# Side-chain changes in a nanobody designed against human Enkurin

The starting design was a 115-residue nanobody that sat across a largely helical surface of the Enkurin domain of human Enkurin, meeting it with all three complementarity-determining regions (CDRs). All structures and binding outcomes described here were predicted rather than measured.

Target sequence: KRNEEIKKAQEDYDRYIQENLKKAAMKRLSDEEREAVLQGLKKNWEEVHKEFQSLSVFIDSIPKKIRKQRLEEEMKQLEHDIGIIEKHKIIYI

Starting nanobody: QLQLVESGGGLVQAGGSMRLSCAASRNSATYLVGWHRQAPGKQRELVAKILVSSTVYADSVKGRFTISRDNTKNTVYLQMNSLKVEDTAVYYCAAASLGGDWSYWGQGTQVTVSS

Predicted complex (target, then binder):
Amino acid sequence: KRNEEIKKAQEDYDRYIQENLKKAAMKRLSDEEREAVLQGLKKNWEEVHKEFQSLSVFIDSIPKKIRKQRLEEEMKQLEHDIGIIEKHKIIYI
Amino acid sequence: QLQLVESGGGLVQAGGSMRLSCAASRNSATYLVGWHRQAPGKQRELVAKILVSSTVYADSVKGRFTISRDNTKNTVYLQMNSLKVEDTAVYYCAAASLGGDWSYWGQGTQVTVSS
């Protein structure tokens, strides 16, 4: 009983230490860095969107279909990242 | 789609220096970019990462390796100094979306450190 309580306390302390080491490895973005990321993501989204708009509505080849899919996927990823930045005021890396 | 191309690997003697480059097809400053390495028989490990100007290093390379970015060339670098035989590995450049896993990977470049 006493040995099990000591073992649990040691395990709890080890977990706490590992969690703090993990947190120390993460870095909080400054407000300036966060804004720079957001504006860069929006600029990248606009560039991809412009490329997407340059494609014909009539997709008549496999290369065009593949390019359209890549651009759509890229826009989705950028929109996801923009949403994260706009929803959360504190970002860790 | 974001594409990453590594260069700069090769053979180097212990104690030497080498710089790896990771060229990106789009502005990579808005992505979390990291260098990973995988030695034979070991799991791939993160070596260093950078977002904007913020950097984080693995303990095994602190003080020896420096990650940096040149926005005019859209390129992330890993400067490796005081190389050890233990640093021998295939080095990969990778990028992650925020809150996501490493989703974009380069082909890898071999670094071999000889004694």

Residues are numbered sequentially along each chain, not by an antibody scheme. In CDR1, Arg26 formed salt bridges with target Glu51 and Glu74, while Thr30 lay against target Gly40 and Leu41 and hydrogen-bonded to Asn44. In CDR2, Leu51 met a hydrophobic patch of target Leu29, Val37 and Ile93, and Ser53 and Ser54 hydrogen-bonded to target Glu33. In CDR3, Ser97 bonded to target Gln77, and Leu98 rested on target Ile85.

## 1. Ser54 to Asp

Changing Ser54 to Asp in CDR2 was predicted to weaken binding slightly. Serine had touched target Lys27 and bonded to Glu33 through both backbone and side chain. The variant could not be placed reliably, so the cost of setting a carboxylate beside Glu33 is only an inference. The starting sequence remained the working design.

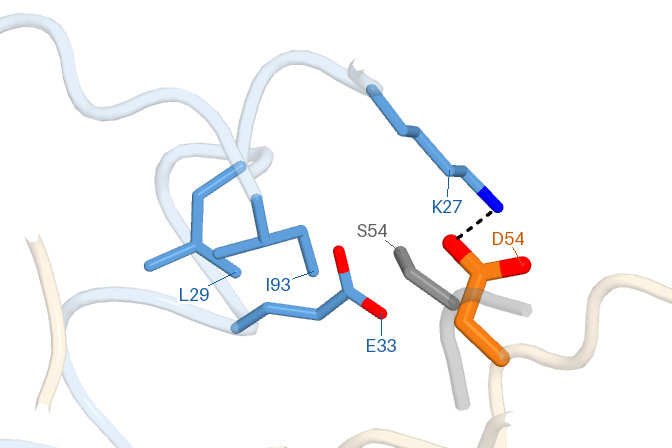
Ser54 to Asp near target Lys27 and Glu33, with the old side chain gray, the new one orange and target residues blue. Dashes in these pictures mark polar contacts in a single prediction; the description keeps to bonds found in a majority of the models.

## 2. Thr30 to Ala and Ser54 to Glu

Together, Thr30 to Ala and Ser54 to Glu left predicted affinity about the same and were not kept. Alanine preserved the contacts with target Gly40 and Leu41 but lost the bond to Asn44. Glu54 formed a salt bridge with target Lys27, yet exchanged the Glu33 hydrogen bonds for a close approach of like charges. Gains and losses may have cancelled.

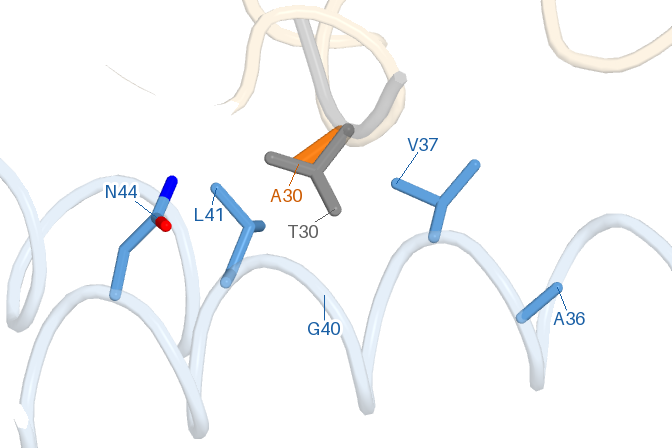
Thr30 to Ala beside target Gly40, Leu41 and Asn44.

## 3. Thr30 to Val

The Thr30 to Val variant ranked about level with the working design and was set aside. Replacing the hydroxyl with a methyl removed the bond to target Asn44 and added contact with Val37, suggesting that this hydrogen bond was dispensable.

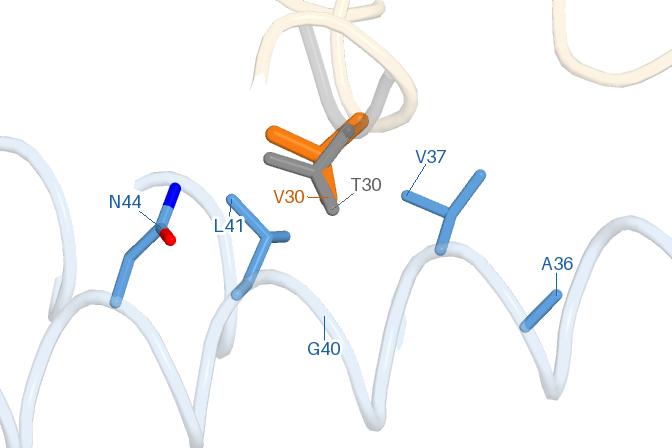
Thr30 to Val among target Val37, Gly40, Leu41 and Asn44.

## 4. Thr30 to Gly and Ser53 to Glu

Pairing Thr30 to Gly with Ser53 to Glu made little difference to predicted binding, and the working design stood. Gly30 only grazed target Val37, Leu41 and Asn44. Glu53 made a backbone hydrogen bond to target Glu33, although it brought a negative charge close to that acid.

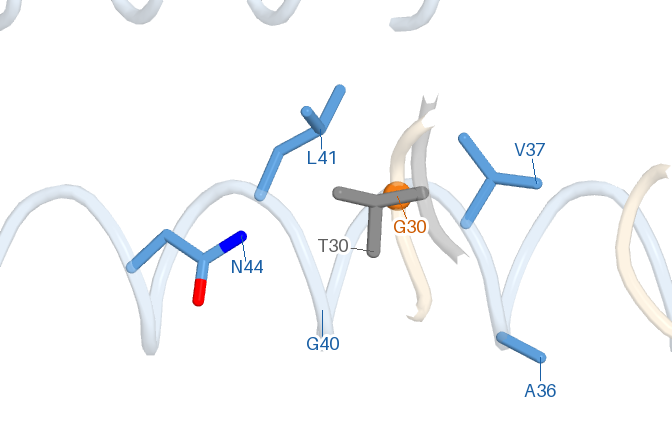
Thr30 to Gly facing target Val37, Leu41 and Asn44.

## 5. Ser54 to Tyr and Thr55 to Tyr

With Ser54 and Thr55 both changed to Tyr, predicted affinity fell, and the pair was dropped. Ser54 had bonded to target Glu33, whereas Thr55 had merely brushed Lys27. Two aromatic rings may have crowded this turn, but no dependable arrangement emerged to show it.

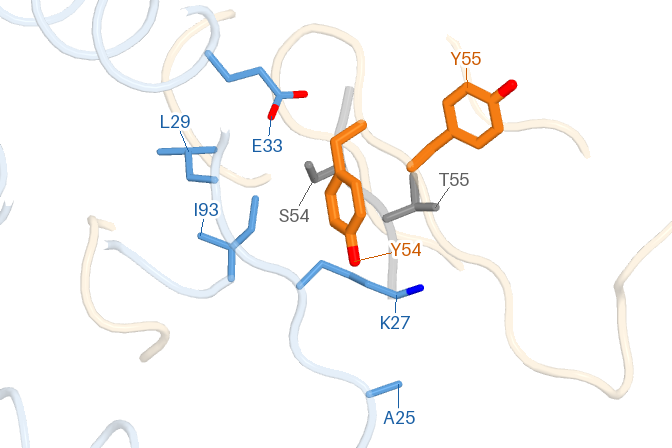
Ser54 to Tyr and Thr55 to Tyr near target Lys27, Leu29 and Glu33.

## 6. Ala29 to Leu and Ser53 to Glu

Ala29 to Leu with Ser53 to Glu scored slightly above the working design and replaced it. Ala29 had made no lasting contact, while the longer leucine just reached target Ala36 and Val37. Glu53 again made a backbone bond to target Glu33 despite their like charges. The added hydrophobic contact may have helped, although this variant did not isolate it.

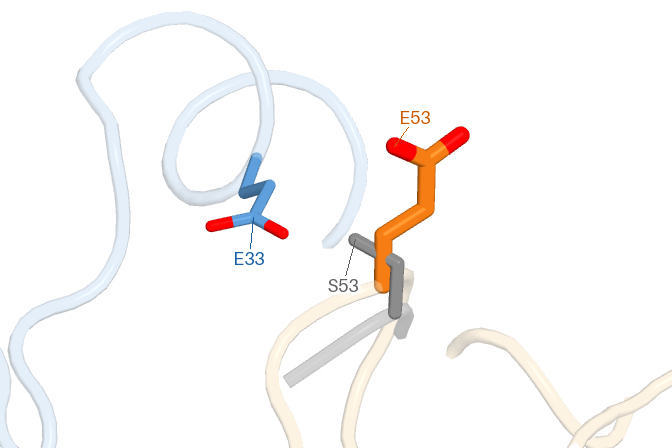
Ser53 to Glu beside target Glu33.

## 7. Thr55 to Asp

Changing Thr55 to Asp left the ranking essentially unchanged, so threonine stayed. A glancing contact with target Lys27 became a salt bridge, but binder Ser97 lost its hold on target Gln77. That loss, or the cost of removing water from two charges, may have offset the gain.

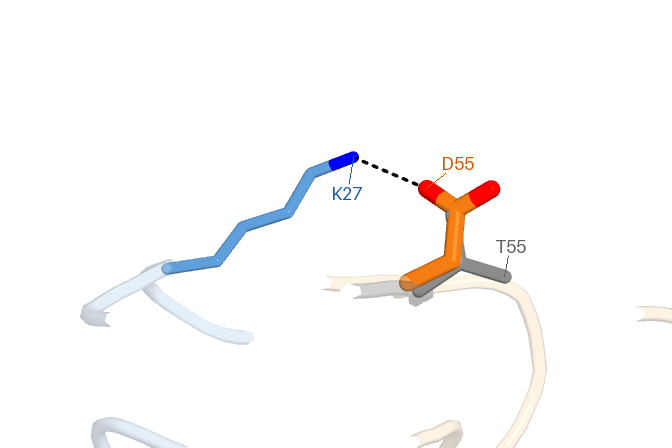
Thr55 to Asp next to target Lys27.

## 8. Thr30 to Gly, Val33 to Ile and Thr55 to Ala

Thr30 to Gly, Val33 to Ile and Thr55 to Ala were jointly predicted to strengthen binding, and all were carried forward. Gly30 gave up the bond to target Asn44, binder position 33 still made no steady contact, and Ala55 skimmed target Lys27 as threonine had. Elsewhere, the backbone of binder Asn27 bonded to target Asn44, Val52 met target Ala36, and Ser97 switched from target Gln77 to Asp81. The loops may have settled differently, but no single change can be credited.

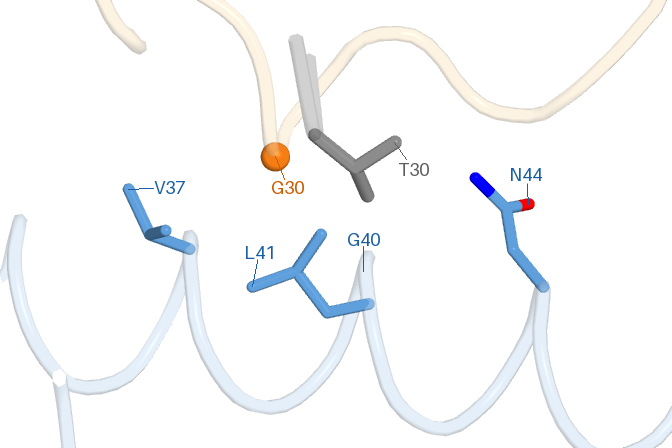
Thr30 to Gly opposite target Val37, Gly40, Leu41 and Asn44.

## 9. Tyr31 to Asn

Tyr31 to Asn in CDR1 scored about the same as the working design and was not adopted. Tyrosine had lightly touched target Asn44 and Leu78, whereas asparagine made no persistent contact. Binder Arg26 lost salt bridges to target Glu51 and Glu74, perhaps balanced by new hydrogen bonds from binder Asn27, Lys49 and Ser97.

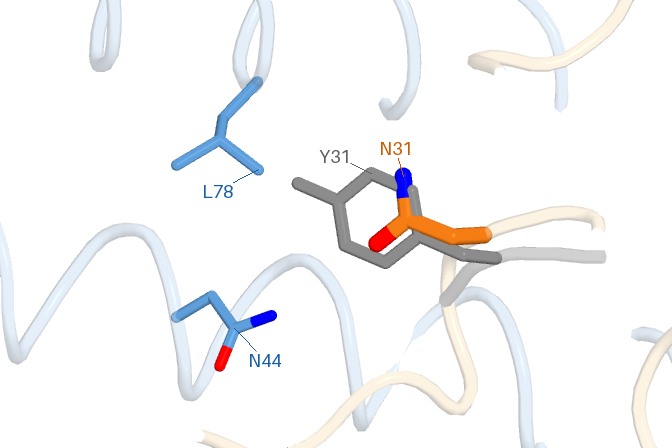
Tyr31 to Asn near target Asn44 and Leu78.

## 10. Ala96 to Gly

When Ala96 in CDR3 was changed to Gly, predicted affinity rose, giving a new working design. Alanine had made no steady contact, while glycine lightly met target Gln77 and Asp81. Binder Tyr31 and the Leu2 backbone gained bonds to target Glu74, and Tyr31 settled against target Leu78, although Ser97 lost its bond to Asp81. Removing the methyl may have let the loop bend or approach the helix more easily.

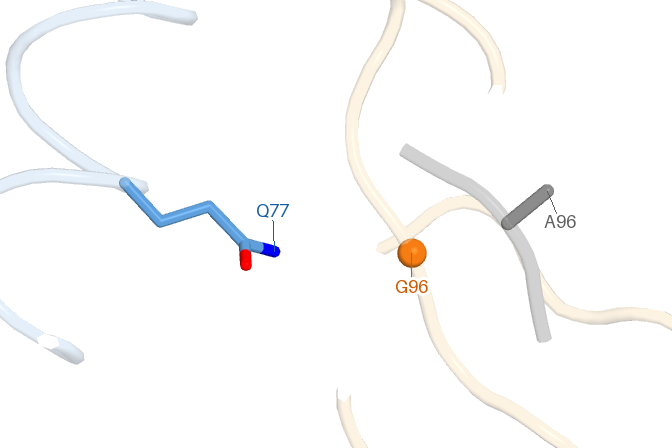
Ala96 to Gly beside target Gln77.

## 11. Leu98 to Gly and Gly99 to Phe

The variant combining Leu98 to Gly and Gly99 to Phe ranked lower and was discarded. Leucine had nestled among target Tyr13, Asp81, Ile84 and Ile85, with a backbone bond to Asp81. Gly98 only skirted the target's C-terminal residues, and Phe99 lay against Ile84. The ring apparently could not replace the leucine's packing from the neighbouring position.

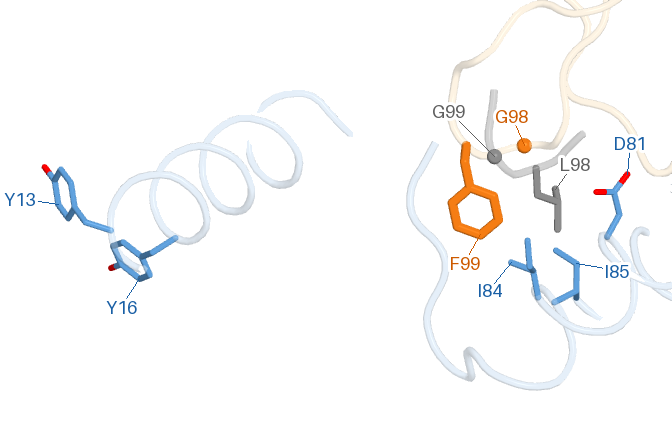
Leu98 to Gly and Gly99 to Phe with target Tyr13, Asp81, Ile84 and Ile85.

## 12. Val52 to Ala

Val52 to Ala in CDR2 ranked higher and entered the working design. Both side chains lay against target Glu33. Binder Lys49 gained contact with target Ile93, while Tyr31 lost its bond to target Glu74. A smaller nonpolar group may fit better beside the charged Glu33, though the contacts did not clearly explain the gain.

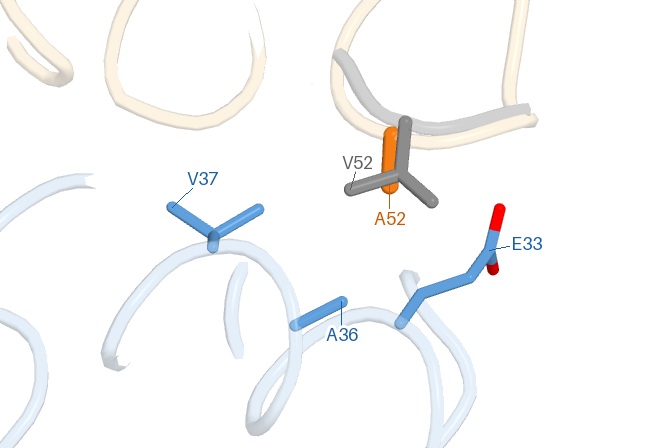
Val52 to Ala near target Glu33, Ala36 and Val37.

## 13. Leu29 to Ser

Changing binder Leu29 to Ser lowered predicted affinity, so leucine was retained. Both residues made only faint contact with target Ala36, Val37 and Gly40, but a hydroxyl probably suited that nonpolar surface less well. Binder Arg26 also lost a salt bridge with target Glu47.

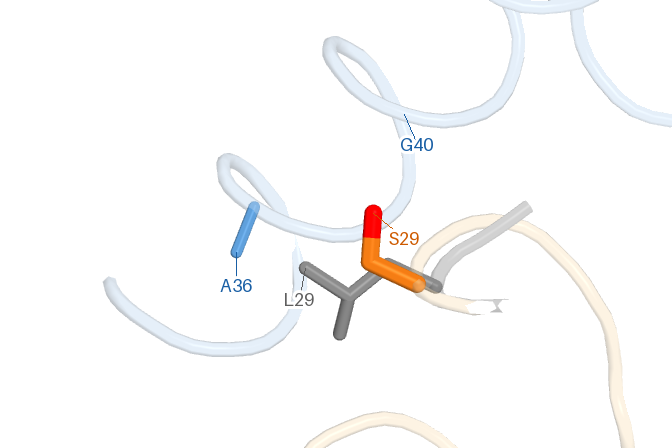
Binder Leu29 to Ser beside target Ala36 and Gly40.

## 14. Gly96 to Gln

Gly96 to Gln scored far below the working design and was rejected. The light contacts with target Gln77 and Asp81 disappeared, binder Leu2 lost its bond to target Glu74, and Arg26 parted from target Glu47 and Val48. Since glycine also outranked alanine, this position seemed to leave little room for a side chain.

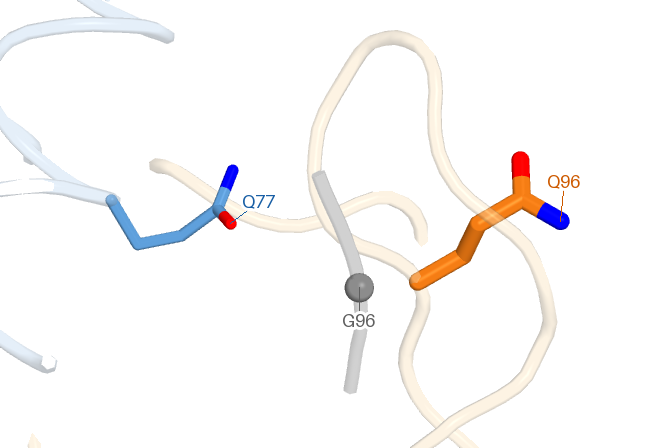
Gly96 to Gln next to target Gln77.

## 15. Gly30 to Arg and Ile50 to Val

Gly30 to Arg with Ile50 to Val was predicted to weaken binding greatly, and neither was kept. Arginine spread across target Ala36, Val37, Gly40 and Leu41 and bonded to the Ala36 backbone, while position 50 lost its slight contact with target Ile93. Binder Leu32, Leu51 and Arg26 separated from target Ile93, Leu29 and Glu47, respectively. The bulky arginine may have displaced its neighbours, although it was not tested alone.

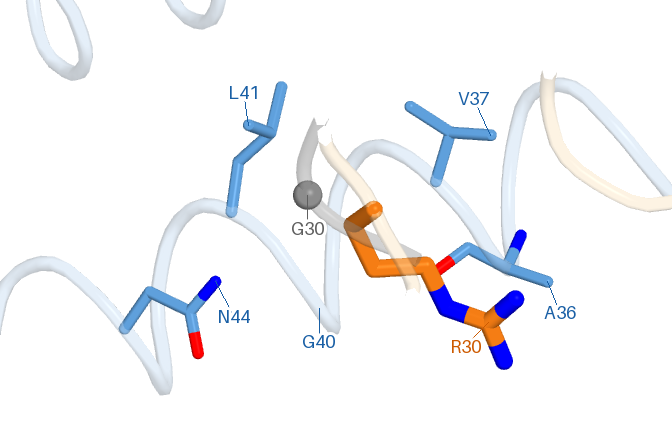
Gly30 to Arg against target Ala36, Val37, Gly40 and Leu41.

## The final design

Variant 12 was the best overall, ranking far above the start with a confidently predicted interface. It carried Ala29 to Leu, Thr30 to Gly, Val33 to Ile, Val52 to Ala, Ser53 to Glu, Thr55 to Ala and Ala96 to Gly.

Final nanobody: QLQLVESGGGLVQAGGSMRLSCAASRNSLGYLIGWHRQAPGKQRELVAKILAESAVYADSVKGRFTISRDNTKNTVYLQMNSLKVEDTAVYYCAAGSLGGDWSYWGQGTQVTVSS

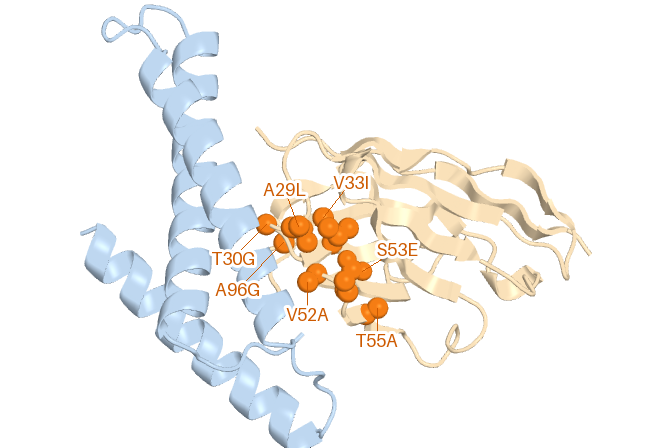
The final complex, with the target pale blue, the binder pale orange and side chains that differ from the start as orange spheres.

## What the predictions favored

The modelled interface rested on binder Arg26 against target Glu47, Glu51 and Glu74, on Ser54 bonding to target Glu33, and on two hydrophobic groups. Binder Leu32, Leu51 and Val56 gathered around target Ile93, and Leu98 covered target Ile84 and Ile85. Of these binder positions, only 54 and 98 were varied, so the others' roles are inferred from contacts alone.

Around these anchors, the predictions favored small residues, most clearly glycine at 96 and alanine at 52, and preferred leucine to serine at 29. Position 30 tolerated several small side chains, and added salt bridges to target Lys27 brought no net gain. The predictions argued against glutamine at 96 and, mildly, aspartate at 54. On the less direct evidence of paired changes, they also disfavored arginine at 30, tyrosines at 54 and 55, and removing the leucine at 98.